Antibody Fv design against a bacterial 4Fe-4S ferredoxin-type domain

The starting design is an antibody Fv that uses both chains to contact a bacterial 4Fe-4S ferredoxin-type domain-containing protein. All structures and outcomes here are model predictions rather than experimental results.

Target sequence: MFEVVINTEYCKGCGYCVTFCPKECLDIGEQFNSKGYRYPFIKDPECCIGCLSCAKLCPDFAIEIYKLAEK

Starting design: VH: EVQLQQSGPGLVKPSQTLSLTCAISGDSINAEGTIWNWIRQSPSRGLEWLGRTIFEDEFYNDYAVSVKSRITINPDTSKNQFSLQLNSVTPEDTAVYYCARIAVILSPSGRGVAIDVWGQGTMVTVSS VL: QAVVTQPASVSGSPGQSITISCTGTSSDFGGYNMVSWYQQHPGKAPKLIIYEVSKRPSGISYRFSGSKSGNTASLTISGLQAEDEANYYCSSRGRTVSFGGGTKVTVL

Backbone model:
Amino acid sequence: MFEVVINTEYCKGCGYCVTFCPKECLDIGEQFNSKGYRYPFIKDPECCIGCLSCAKLCPDFAIEIYKLAEK
Amino acid sequence: EVQLQQSGPGLVKPSQTLSLTCAISGDSINAEGTIWNWIRQSPSRGLEWLGRTIFEDEFYNDYAVSVKSRITINPDTSKNQFSLQLNSVTPEDTAVYYCARIAVILSPSGRGVAIDVWGQGTMVTVSS
Amino acid sequence: QAVVTQPASVSGSPGQSITISCTGTSSDFGGYNMVSWYQQHPGKAPKLIIYEVSKRPSGISYRFSGSKSGNTASLTISGLQAEDEANYYCSSRGRTVSFGGGTKVTVL
């Protein structure tokens, strides 16, 4: 199981993470950061498969992925 | 140079299955940073995204809500192609069908993501 | 799907500049830089001319430029030429892809 951490103030709203997520775990929310950009949120905390595509593609380095110990 | 070559019949009877194939040259269907899509175009609906497949250790599909119950996209790595099946077609499914690649683009203007390659299009008429 | 609105037609004389607008809802466009523009000549597939609001792929003329303010993106064609006569579509990209209805450009 993986945790997706989004540093929302870094995000400039390119949408790459939403587009390239194979499981569609991310969506663009309705909230704006202090710079006027909408940012993504995780729809389901159990969705992520840990592929790292979103973190690798993010031009703002706004996304971190952590592997969680189940027990 | 990446090229997408489409094939499939242009006439389908109502209630039957529309079946199209997109062959990829100059790229691999399982390449990182690529998404393989089907899009259609009709006078009444304009350009309409239908669905896509993306590779991450295996293929993952997503489909537009409007066709979700009737559509299947089948990637085939051995032939480097992907197909569209649309079941139970009606005359409202008459359109020009395109396959298309979304990719990361690098140019002097900078890095970005968009549909950068389209197939030639296949006119499909659904009629008795 | 998302409603993305374009004018049905725009016309101009050779050598002039024209601008095509593309207006979305805040859920499509506000705070996003995910706008692309496509050119389509009759009988042909669409071709990417602008991505991420204002960026040009290699091989696209500098006469094509893009901008966005609020919920409205704009495509400008300067030095209008006969071969620019085509349909132009804007799109927004998120989890899916939404397209505008298209604008026919006529060169007078």

Numbering runs sequentially along each chain. Residues marked heavy or light belong to the binder, and all others to the target.

Heavy Ile35, heavy Val113 and light Glu52 lie against the target helix carrying Tyr16, Thr19 and Phe20. CDR-H2 covers the following loop, from Cys21 to Glu24. CDR-L1 reaches Ile28 and Arg38, while CDR-L3 hydrogen-bonds to Cys14 and Thr19.

The heavy I102L variant should bind more tightly than the starting design. In CDR-H3, isoleucine only grazes Phe20, whereas leucine rests against both Thr19 and Phe20. Moving the side-chain branch outward probably suits this helix surface better. The substitution is carried forward.

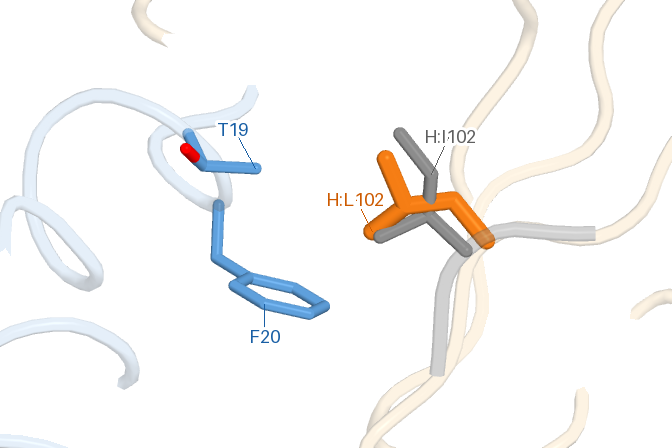
Heavy I102L beside Thr19 and Phe20, with the old side chain gray, the new one orange and target residues blue. Here and below, any dashes link polar atoms that lie close in one sampled model; only those that persist from model to model count as bonds in the text.

The binder bearing heavy R52F + light G94S is predicted to underperform the best design so far. Heavy Arg52 hydrogen-bonds to the Cys21 backbone and forms a salt bridge with Glu24, and phenylalanine can do neither. Light Ser94 also gives up glycine's backbone hydrogen bond to Thr19. Either loss could be responsible.

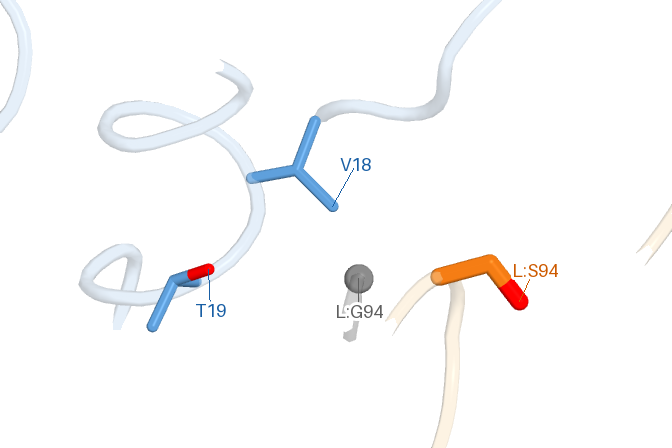
Light G94S near Val18 and Thr19.

Light Y32F is predicted to be binding-neutral. Both rings sit against Gly13, Ile28 and Arg38, suggesting that the hydroxyl adds little. Tyrosine stays.

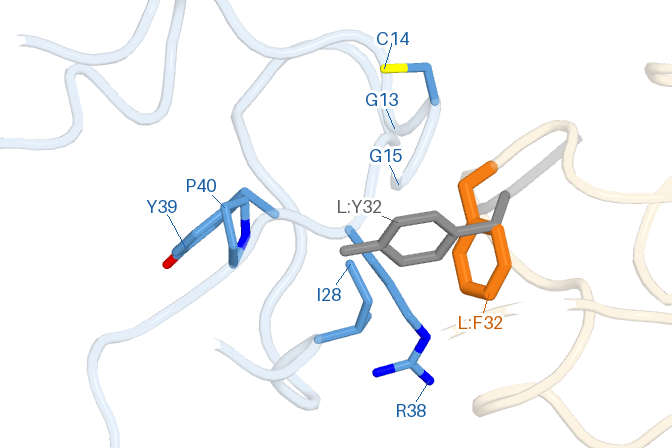
Light Y32F among Gly13, Ile28 and Arg38.

The light Y32G + light E52Y variant should bind far less tightly than the best design so far. It strips the ring from CDR-L1 and puts a bulky aromatic in place of the CDR-L2 glutamate that hydrogen-bonds to Tyr16. The complex cannot be modelled reliably, so the new contacts are unknown.

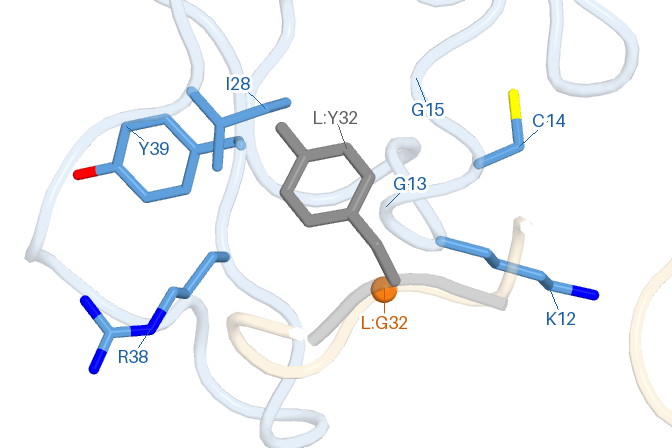
Light Y32G with Gly13, Ile28 and Arg38.

The binder bearing light E52G is expected to fall short of the best design so far. Glycine loses both the hydrogen bond and the packing with Tyr16, and light Gly94 loses its bond to Thr19. New contacts from heavy Arg111 to Tyr16 and Leu57 apparently do not compensate.

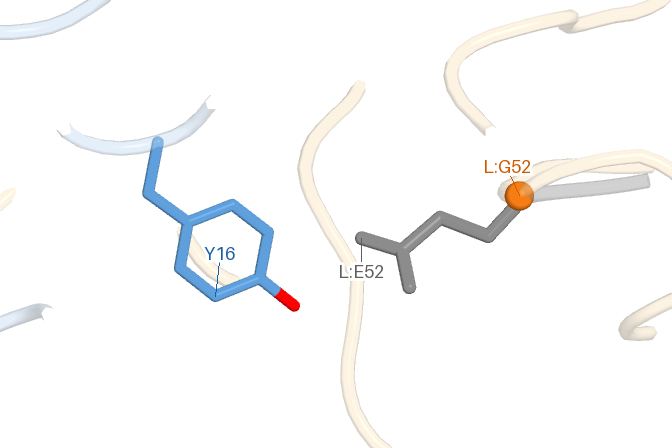
Light E52G next to Tyr16.

Heavy V113A + light G31Y is a predicted loss for binding. Heavy Ala113 still meets Tyr16 and Phe20, while light Tyr31 lies against Phe32 and Arg38, which glycine hardly engages. Salt bridges to Lys56 and Arg38 appear elsewhere. These contacts do not explain the loss, though alanine offers less nonpolar surface than valine.

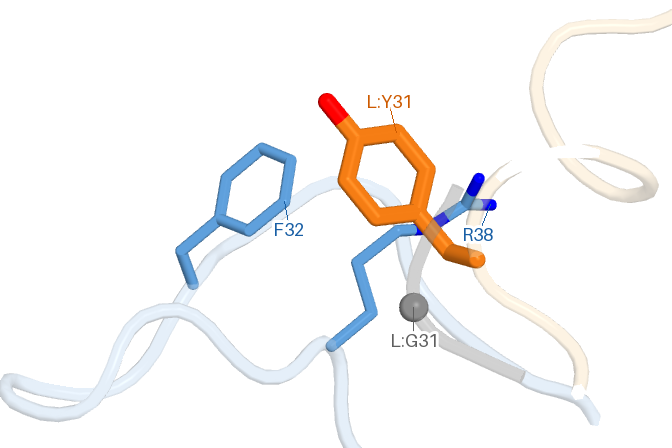
Light G31Y beside Phe32 and Arg38.

The light S27D + light E52W variant should bind much more weakly than the best design so far. Aspartate replaces a serine at the edge of Arg38, and tryptophan replaces the glutamate partner of Tyr16. No dependable binding pose emerges. A large ring at light 52 may fit poorly, but neither aromatic is tested alone.

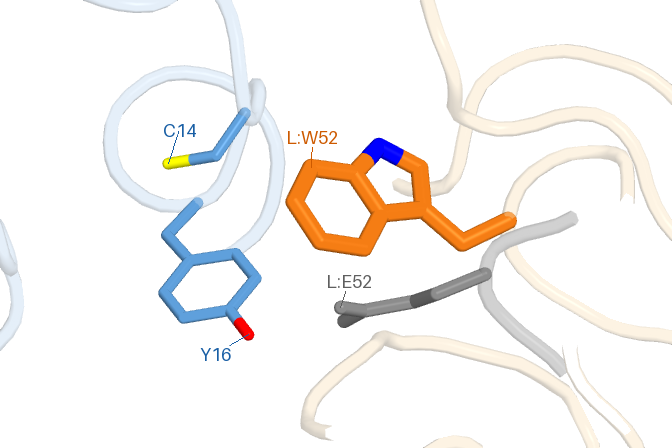
Light E52W near Cys14 and Tyr16.

The binder bearing heavy Y60L + heavy V104Y is predicted to do far worse than the best design so far. It removes the CDR-H2 ring covering Pro22, Lys23 and Ile49, and enlarges a CDR-H3 residue that skims Phe20 and Leu57. Its placement is too uncertain to tell lost packing from crowding.

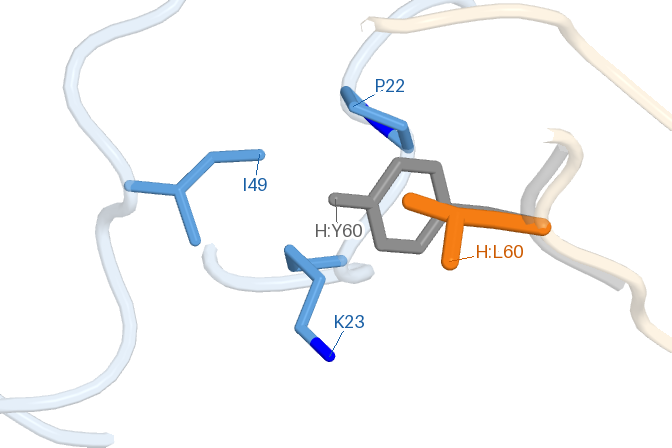
Heavy Y60L with Pro22, Lys23 and Ile49.

Heavy G33E + light E52R is a computed loss for binding. Heavy Glu33 reaches Leu57 from CDR-H1, where glycine only brushes Phe20. Light Arg52, however, makes only glancing contact with Tyr16 and Pro59. The missing Tyr16 hydrogen bond is a plausible cause, as with glycine at this position.

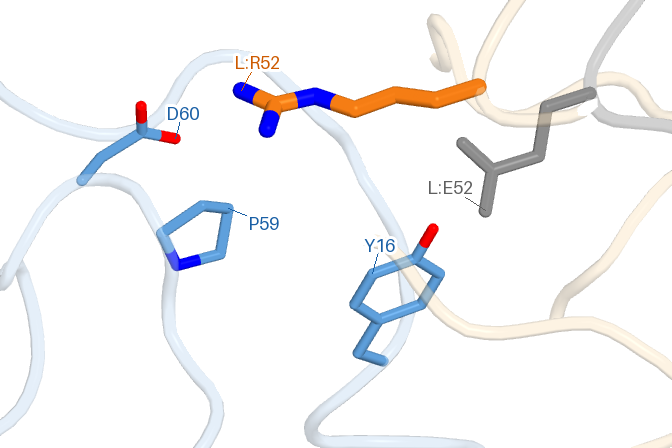
Light E52R near Tyr16, Pro59 and Asp60.

The heavy G33F + heavy V104L + heavy R111E variant should bind more tightly than the best design so far. Heavy Phe33 lays a ring across Ser53, Lys56 and Leu57, a helix face that glycine leaves open, and heavy Glu32 gains a salt bridge to Lys56. Heavy 104 and 111 remain peripheral. The ring is the most visible change, but its contribution is not isolated. All three substitutions are carried forward.

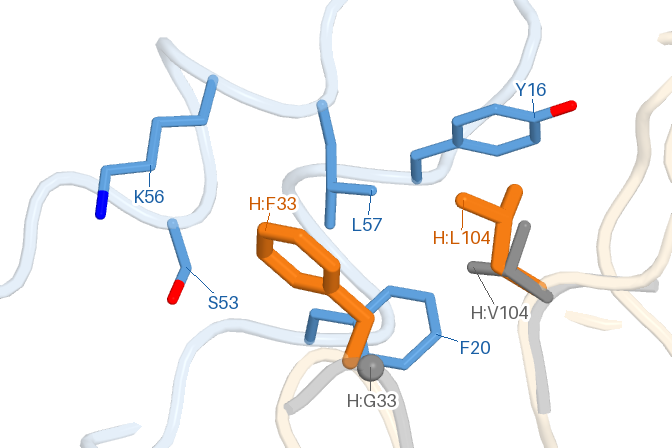
Heavy G33F + heavy V104L with Tyr16, Phe20, Ser53, Lys56 and Leu57.

The binder bearing light E52V is predicted to underperform the best design so far. Valine cannot reproduce glutamate's hydrogen bond to Tyr16 and has no lasting hold on the target. Heavy Leu104 now meets Tyr16, but light-chain contacts with Gly13 and Thr19 are lost, suggesting that the glutamate helps seat this chain.

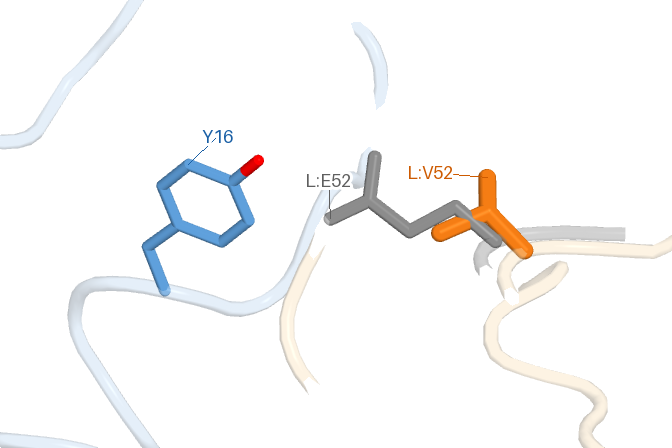
Light E52V next to Tyr16.

Heavy F33V + heavy Y60I + heavy G112D is a large predicted loss for binding. The rings against Leu57 and Pro22 both become smaller, branched side chains, and a charge enters CDR-H3 near Tyr16. Without a trustworthy model of the complex, the cause remains open.

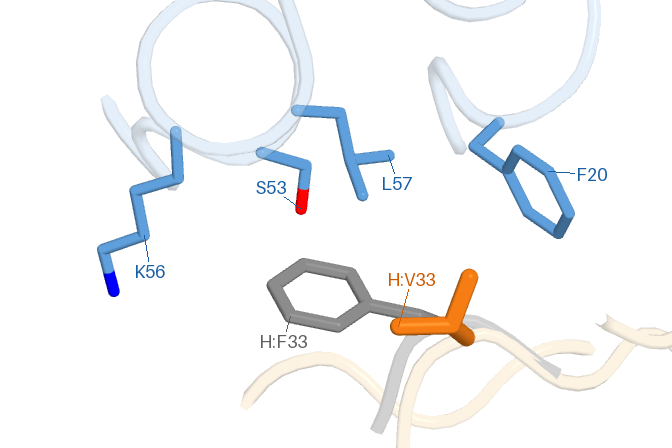
Heavy F33V with Phe20, Ser53, Lys56 and Leu57.

The heavy F33I + heavy E56D + light E52M variant should bind less tightly than the best design so far. Heavy Asp56 preserves glutamate's contacts with Pro22, Cys51 and Ser53. Heavy Ile33 touches Phe20 and Leu57 but leaves Ser53 and Lys56, and light Met52 trades Tyr16 for Cys14. These last two substitutions are the likelier causes.

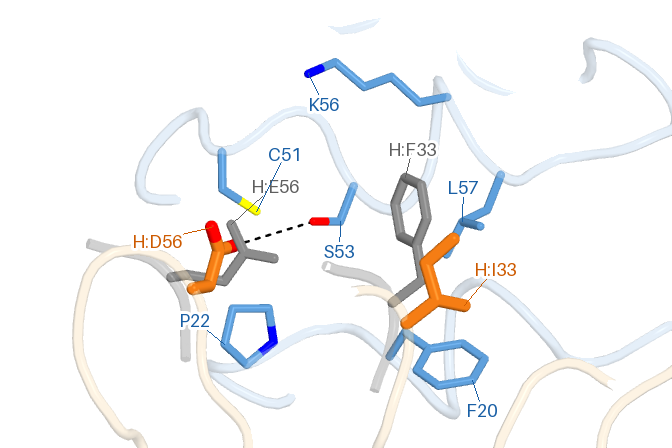
Heavy E56D + heavy F33I with Phe20, Pro22, Cys51, Ser53, Lys56 and Leu57.

The binder bearing heavy N61L + light G31D is expected to trail the best design so far. Light Asp31 forms a salt bridge with Arg38, where glycine makes only faint contact. Heavy Leu61 loses asparagine's marginal contact with Glu24, and the bond from heavy Arg52 to Cys21 and the contact from light Tyr32 to Gly13 disappear. Those losses may outweigh the new charge pairing.

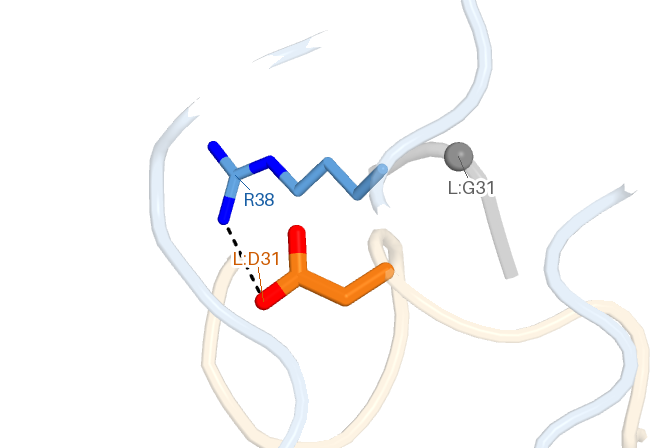
Light G31D beside Arg38, with the old binder laid onto the new pose.

Heavy F33Y + heavy L102F + light G30P is a modelled loss for binding. Heavy Phe102 presses against Thr19 and Phe20, which leucine by now only grazes, but heavy Tyr33 retains just Leu57. Light Pro30 loses glycine's slight contact with Phe32 and Arg38. The Lys56 salt bridge and the bond from light Arg93 to Thr19 also vanish, perhaps offsetting the added packing.

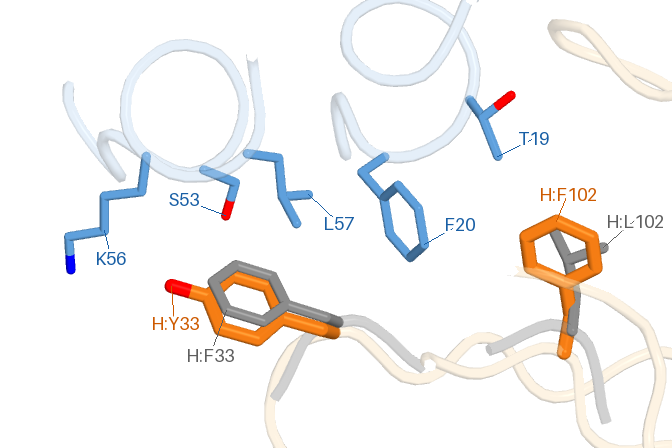
Heavy F33Y + heavy L102F with Thr19, Phe20, Ser53, Lys56 and Leu57.

The heavy Y60W + heavy L104P variant should bind less tightly than the best design so far. Tryptophan keeps tyrosine's contacts with Pro22, Lys23 and Ile49, while proline swaps slight contact with Tyr16 and Leu57 for slight contact with Phe20. The contacts offer no clear explanation, although proline could distort CDR-H3.

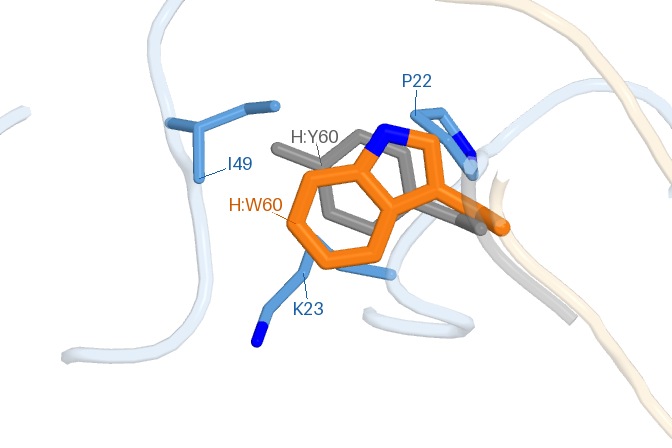
Heavy Y60W against Pro22, Lys23 and Ile49.

The binder bearing light D28G + light M34A is predicted to outperform the best design so far. Light Gly28 makes a backbone hydrogen bond to Arg38, where aspartate has no stable partner. Light Ala34 gives up methionine's packing against Cys14 and Gly15, and light Arg93 bonds to the Cys14 backbone. Smaller residues may let CDR-L1 settle closer, and the gain comes even though light Glu52 leaves Tyr16. Both substitutions are carried forward.

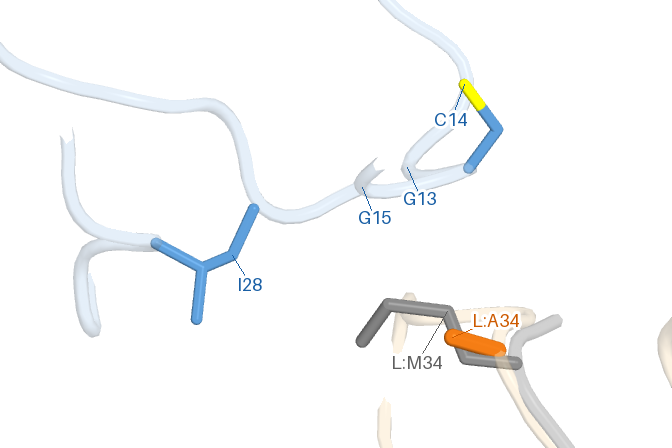
Light M34A near Gly13, Cys14, Gly15 and Ile28.

Heavy F33W is predicted to be binding-neutral. Tryptophan covers Ser53, Lys56 and Leu57 just as phenylalanine does, though a few other contacts lapse, including the salt bridge from heavy Glu32 to Lys56. The larger ring seems to bring no net benefit, and phenylalanine stays.

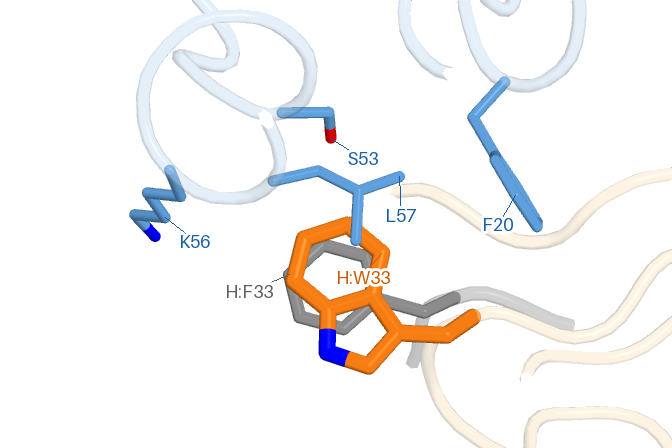
Heavy F33W with Phe20, Ser53, Lys56 and Leu57.

The best candidate overall carries heavy G33F + heavy I102L + heavy V104L + heavy R111E + light D28G + light M34A. It is predicted to bind far better than the starting design, with a confidently modelled interface.

Final design: VH: EVQLQQSGPGLVKPSQTLSLTCAISGDSINAEFTIWNWIRQSPSRGLEWLGRTIFEDEFYNDYAVSVKSRITINPDTSKNQFSLQLNSVTPEDTAVYYCARLALILSPSGEGVAIDVWGQGTMVTVSS VL: QAVVTQPASVSGSPGQSITISCTGTSSGFGGYNAVSWYQQHPGKAPKLIIYEVSKRPSGISYRFSGSKSGNTASLTISGLQAEDEANYYCSSRGRTVSFGGGTKVTVL

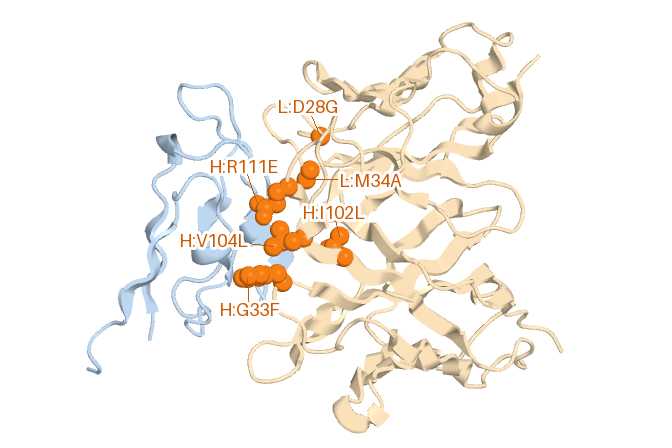
The final complex, with the target pale blue, the binder pale orange and side chains that differ from the start as orange spheres.

The predictions favor nonpolar cover for the target's helices. Heavy Ile35, heavy Ile54 and heavy Val113 surround Phe20, and leucine is preferred to isoleucine at heavy 102. Phenylalanine or tryptophan at heavy 33 spans Ser53, Lys56 and Leu57. Around Pro22, the favored design keeps heavy Tyr60, heavy Glu56 bonded to Ser53, and heavy Arg52 bonded to Cys21 and Glu24, although substitutions at these positions are tested only in combination.

On the light chain, the predictions favor tyrosine or phenylalanine at light 32, with small residues at light 28, light 31 and light 34. This arrangement lets the CDR-L1 backbone hydrogen-bond to Arg38 and Gly13, while light Arg93 and light Gly94 hold Thr19. Glutamate remains the choice at light 52: every candidate replacing it is predicted to be worse, even though its Tyr16 contact is absent from the final model.

The predictions argue against removing the interface rings or placing a large aromatic at light 52, with the caveat that this evidence comes from combined substitutions. They also give little reason to trade existing packing and backbone hydrogen bonds for a new salt bridge, since such bridges appear in several candidates predicted to bind more weakly.